# Side-chain requirements of a minibinder against Ferrovum peptidoglycan-associated lipoprotein

The surface covered on the peptidoglycan-associated lipoprotein of Ferrovum comprises one face of a helix, a neighbouring strand and nearby loops. A 70-residue minibinder lies across it with two helices. All structures and binding outcomes described here are predictions, with no experimental measurement behind them.

Target sequence: MKKLMLALAMTGALAACSSTPTPAPTADTGSKTEAANTNTAAEALFPAKGVGGALGQRSVYYDFDKFAVKEQYAPIVNAHSNFLTSHKAAHVTLQGNCDERGSREYNLALGQRRADSVKKLMMASGVSANQIDTISFGKEKPRNPGHNKAAWAENRRTDIVYRGE

Starting binder, the initial lead: YKEQLAEFQRQFAANRQQFVEAVDDHHATGEPEPSPAEERRFLALLKERKRLYPLRKKYQRLVAEEEARQ

The target helix presents a nonpolar patch formed by Tyr106, Leu108, Ala109 and Leu110. Its polar residues Glu105, Gln112, Arg113 and Asp116 border this patch, and the target strand contributes Asp133.

## 1. Alanine in place of Phe19, asparagine in place of His26

In this binder, alanine at 19 with asparagine at 26 sharply reduces predicted binding. Binder Phe19 originally rests on target Leu108, Ala109 and Gln112, and His26 on target Tyr106; the mutant cannot be placed reliably. Removing both rings probably uncovers the nonpolar patch, although their contributions cannot be separated.

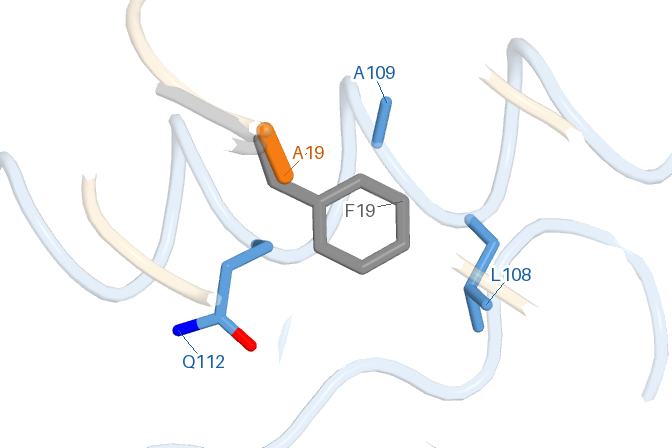
Alanine (orange) in place of Phe19 (gray), overlaid on the lead's pose, with target Leu108, Ala109 and Gln112 (blue). These views use one predicted model apiece and draw its polar contacts as dashes; a bond that most other predictions lack is treated as absent in the text.

## 2. Aspartate in place of Glu39

Engineered into the current lead, aspartate at 39 greatly loosens modelled binding. Binder Glu39 hydrogen-bonds to target Ser103, close to the like-charged Glu105. No dependable complex emerges with aspartate, which keeps the charge but may be too short to make that bond.

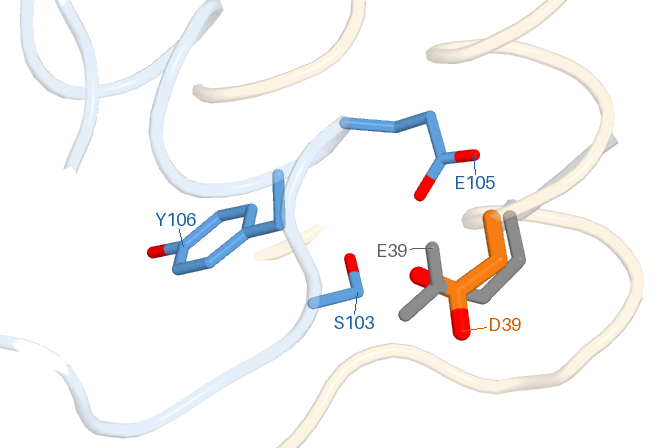
Aspartate in place of Glu39, overlaid on the lead's pose, with target Ser103, Glu105 and Tyr106.

## 3. Tryptophan in place of Phe42

With tryptophan at 42, computed affinity is much diminished. Binder Phe42 lies against target Glu105, Tyr106 and Ala109, whereas the mutant's placement is uncertain. The larger indole plausibly overfills this space.

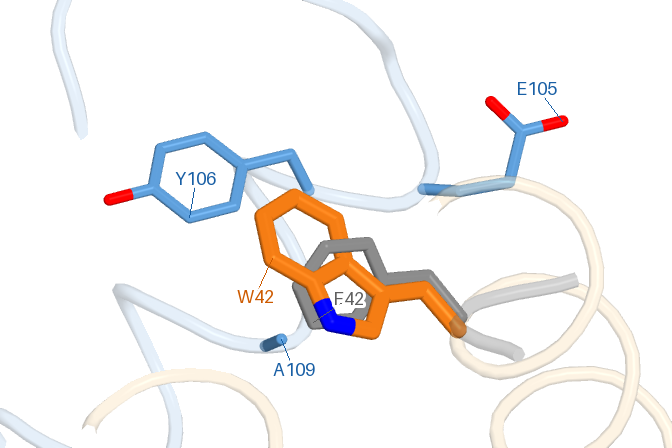
Tryptophan in place of Phe42, overlaid on the lead's pose, with target Glu105, Tyr106 and Ala109.

## 4. Valine in place of Leu43, proline in place of Leu46

When it comes to valine at 43 with proline at 46, predicted binding gets far worse. The binder's leucines touch target Glu105 and Leu108, respectively, and no convincing arrangement survives their replacement. Proline may disrupt the second helix, though valine could also contribute.

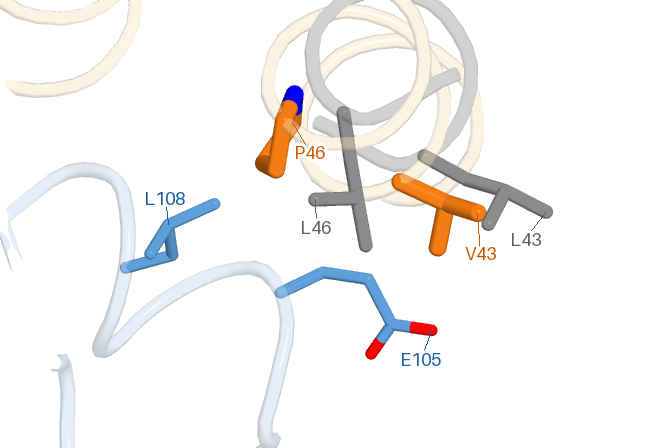
Valine and proline in place of Leu43 and Leu46, overlaid on the lead's pose, with target Glu105 and Leu108.

## 5. Glutamine in place of Arg16

The finding for glutamine at 16 is that modelled binding deteriorates severely. Binder Arg16 contacts target Gln112 and forms a salt bridge with Asp133, despite the target's nearby Lys119. Glutamine makes only a hydrogen bond to target Thr134, apparently insufficient compensation in this background.

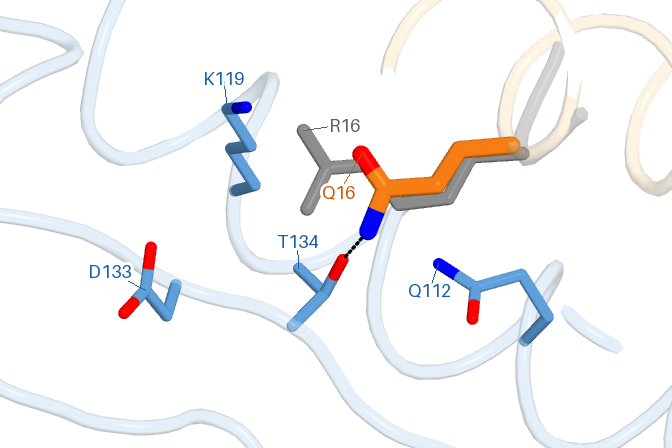
Glutamine in place of Arg16, with target Gln112, Lys119, Asp133 and Thr134.

## 6. Lysine in place of Leu43, tyrosine in place of Arg49

In this binder, lysine at 43 with tyrosine at 49 boosts predicted binding, and the mutant becomes the current lead. Lysine keeps leucine's contact with target Glu105 while offering a complementary charge. Tyrosine exchanges arginine's hydrogen bond to target Gln112 for packing against Leu108.

Elsewhere, binder Arg16 gains hydrogen bonds to target Thr134 and is no longer near target Lys119, while binder Leu46 now touches target Glu105. This comparison alone cannot apportion the benefit.

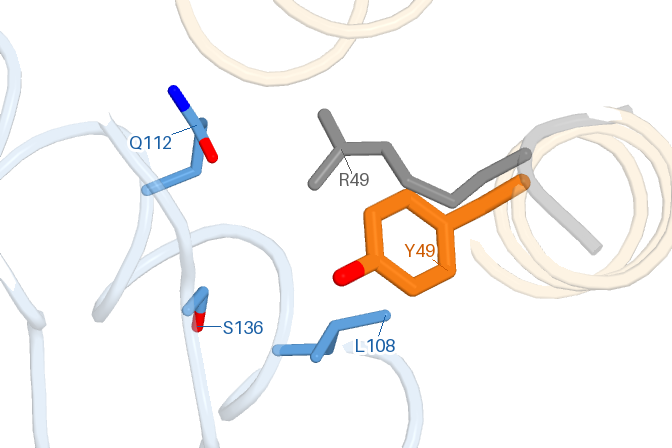
Tyrosine in place of Arg49, with target Leu108, Gln112 and Ser136.

## 7. Isoleucine in place of Phe42

Introduced into the current lead, isoleucine at 42 is expected to loosen binding greatly. The phenyl ring's seat on target Glu105, Tyr106 and Ala109 gives way to an ill-defined complex. Since tryptophan also fares poorly, the site seems to select for shape as well as hydrophobicity.

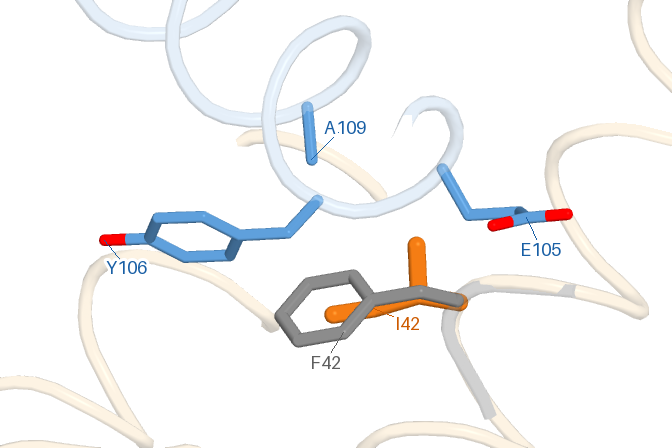
Isoleucine in place of Phe42, overlaid on the lead's pose, with target Glu105, Tyr106 and Ala109.

## 8. Histidine in place of Val20

With histidine at 20, computed affinity falls far below that of the current lead. Binder Val20 fits against target Arg113 and Asp116, but the mutant has no trustworthy binding mode. An imidazole may be too bulky here.

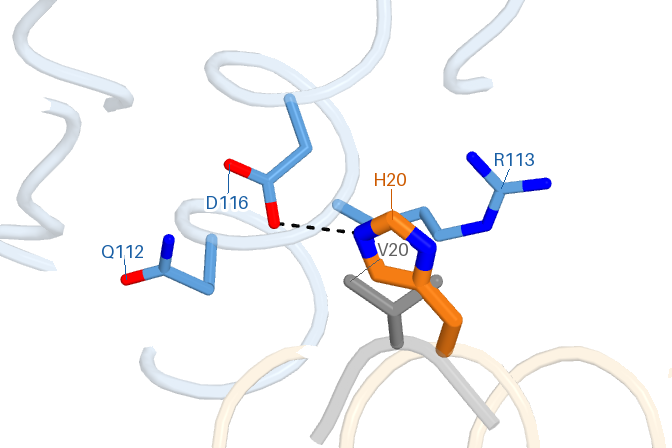
Histidine in place of Val20, with target Gln112, Arg113 and Asp116.

## 9. Glutamine in place of Leu46

As for glutamine at 46, predicted binding gets far better, and the substitution is carried forward. Like leucine, it lies against target Glu105 and Leu108, and binder Tyr53 now meets target Ile135. An amide may suit this partly charged border, but the largely unchanged contacts do not explain so great a gain.

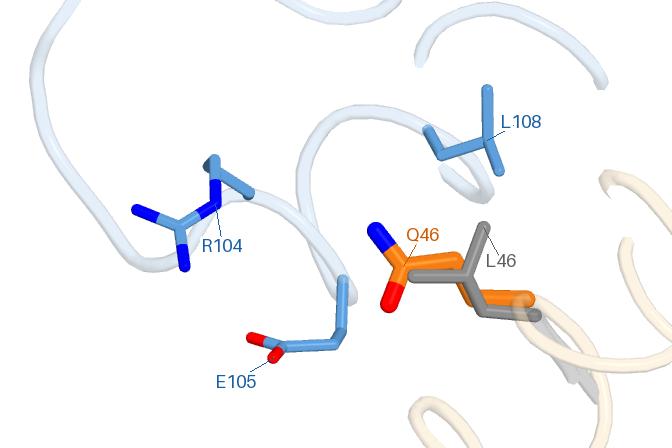
Glutamine in place of Leu46, with target Arg104, Glu105 and Leu108.

## 10. Lysine in place of Asp24, glutamate in place of Lys43

The result for lysine at 24 with glutamate at 43 is a steep deterioration in modelled binding. Binder Asp24 forms a salt bridge with target Arg113, and binder Lys43 adjoins target Glu105; the mutant's position is unresolved. Both reversals would bring like charges together, so either could be responsible.

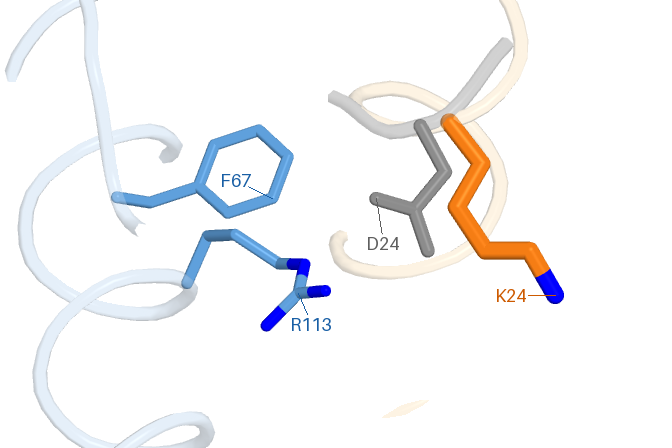
Lysine in place of Asp24, overlaid on the lead's pose, with target Phe67 and Arg113.

## 11. Arginine in place of Tyr49

In this binder, restoring arginine at 49 reduces predicted binding. The lead's Tyr49 covers target Leu108 and hydrogen-bonds to the backbone of target Ser136. Arginine recovers its bond to target Gln112, but binder Tyr53 leaves target Ile135 and binder Arg16 again approaches target Lys119. The reversion isolates a benefit of tyrosine, which may come from bridging the target's helix and strand.

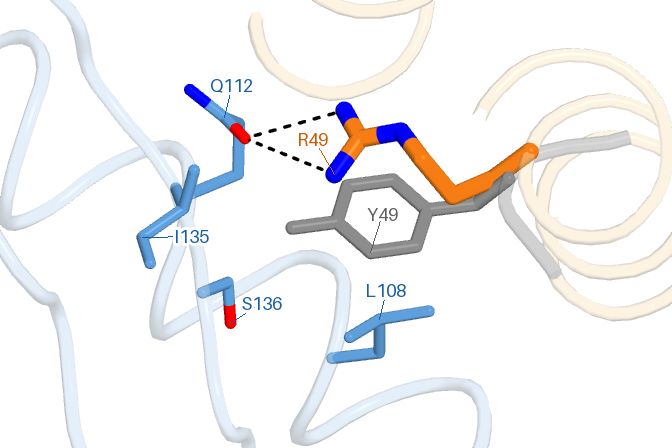
Arginine in place of Tyr49, with target Leu108, Gln112, Ile135 and Ser136.

## 12. Phenylalanine in place of His27, isoleucine in place of Glu39

Built into the current lead, phenylalanine at 27 and isoleucine at 39 drastically loosen computed binding. Binder His27 contacts target Asp65 and Phe67 and hydrogen-bonds to Tyr106, while binder Glu39 bonds to target Ser103. Neither new side chain can form such bonds, which may explain why the double mutant finds no clear orientation.

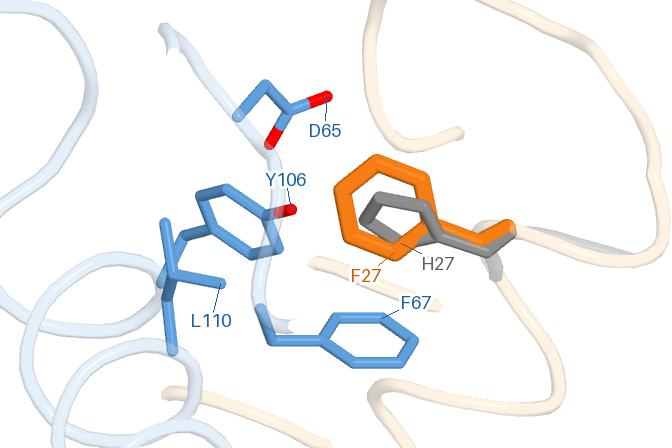
Phenylalanine in place of His27, overlaid on the lead's pose, with target Asp65, Phe67, Tyr106 and Leu110.

## 13. Methionine in place of Arg56

With methionine at 56, predicted affinity is diminished. Binder Arg56 forms a salt bridge with target Asp133, whereas methionine makes no persistent contact. Loss of the charge pair is the likely cause.

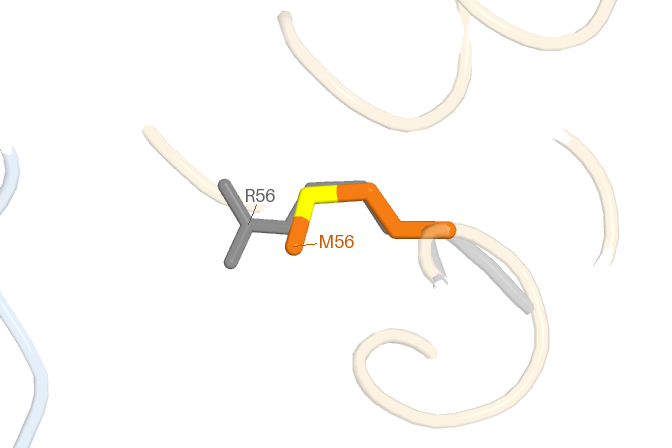
Methionine in place of Arg56, with the lead overlaid on the mutant's pose and no target residue near enough to draw.

## 14. Glutamine in place of Arg16

Returning to glutamine at 16, modelled binding stays about where it was, and the current lead keeps arginine. Glutamine loses the salt bridge to target Asp133 but preserves the packing on Gln112 and the hydrogen bonds to the side chain and backbone of Thr134. It also adds a bond to target Gln112. This fuller network may explain why a substitution so costly in mutant 5 is tolerated here.

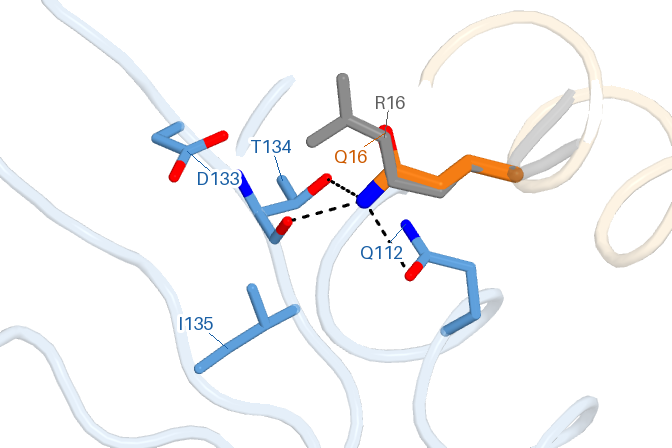
Glutamine in place of Arg16, with target Gln112, Asp133, Thr134 and Ile135.

## 15. Aspartate in place of Phe12, valine in place of Glu39

The finding for aspartate at 12 with valine at 39 is that predicted binding deteriorates greatly. Binder Phe12 only grazes target Thr134 and Ile135, while binder Glu39 bonds to target Ser103. The mutant yields no credible complex, consistent with other replacements of Glu39, although the new charge at 12 may share the responsibility.

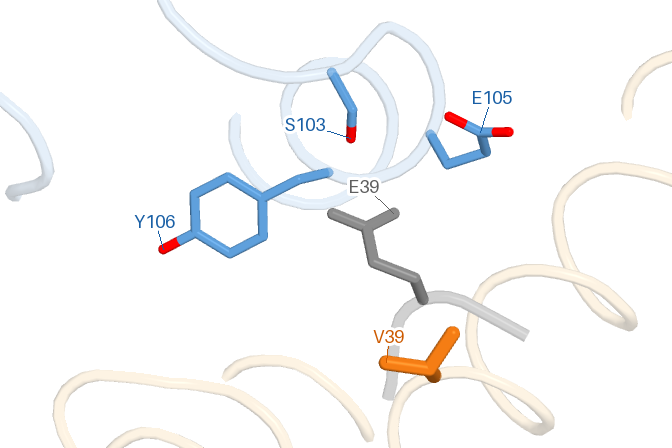
Valine in place of Glu39, with target Ser103, Glu105 and Tyr106.

## 16. Methionine in place of Phe19

In this binder, methionine at 19 boosts computed binding and joins the current lead. It touches the same target residues as phenylalanine: Leu108, Ala109 and Gln112. The contacts therefore leave the gain unexplained, though a flexible nonpolar chain may follow this surface more closely than a rigid ring.

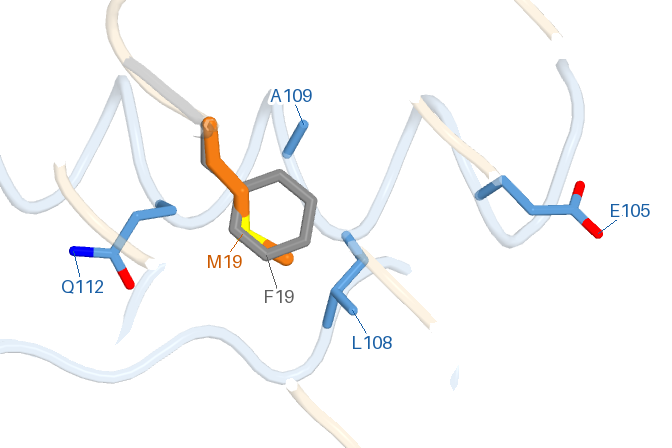
Methionine in place of Phe19, with target Glu105, Leu108, Ala109 and Gln112.

## 17. Tyrosine in place of Asp24, asparagine in place of Gln46

Engineered into the current lead, tyrosine at 24 and asparagine at 46 greatly loosen predicted binding, leaving the binder's placement in doubt. Tyrosine cannot reproduce aspartate's salt bridge with target Arg113, and asparagine may lack glutamine's reach to target Glu105 and Leu108. Neither effect is isolated.

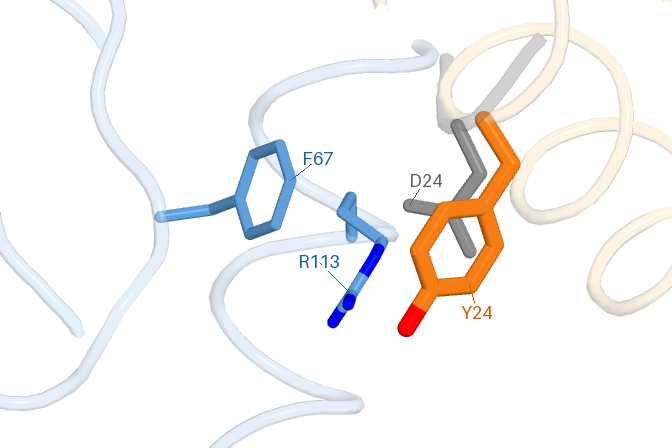
Tyrosine in place of Asp24, overlaid on the lead's pose, with target Phe67 and Arg113.

## The preferred design and the demands of the target

Mutant 16 is the best of the series and is predicted to bind far better than the starting design. It carries Met19, Lys43, Gln46 and Tyr49, and its interface is modelled with confidence.

Final sequence: YKEQLAEFQRQFAANRQQMVEAVDDHHATGEPEPSPAEERRFKALQKEYKRLYPLRKKYQRLVAEEEARQ

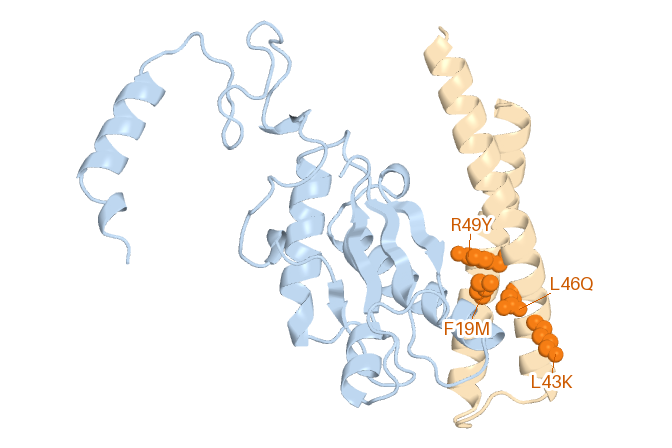
The final complex, with the target pale blue, the binder pale orange and side chains that differ from the start as orange spheres.

At the centre of the interface, the predictions favor closely fitted nonpolar side chains on the binder: methionine at 19, valine at 20 and phenylalanine at 42. Binder Val23, His26, His27 and Pro34 extend this cover around target Phe67 and Tyr106, although none is varied alone. Beside target Leu108, glutamine is favored at binder position 46 and tyrosine at 49, with binder Tyr53 reaching the strand.

Around the edge, the models favor complementary polar groups: glutamate at 39 for target Ser103 and arginine at 56 for target Asp133. Aspartate at 24 opposite target Arg113 and lysine at 43 beside target Glu105 fit this pattern, but their support comes only from paired substitutions. Arginine is the safer choice at 16, where tolerance of glutamine depends on the background.

The predictions argue against enlarging binder Val20, reshaping Phe42, shortening Glu39 or neutralising Arg56. With less certainty, they also disfavor proline within the second helix, stripping the central patch of its cover, removing peripheral hydrogen bonds and setting like charges against target Arg113 or Glu105 from positions 24 and 43.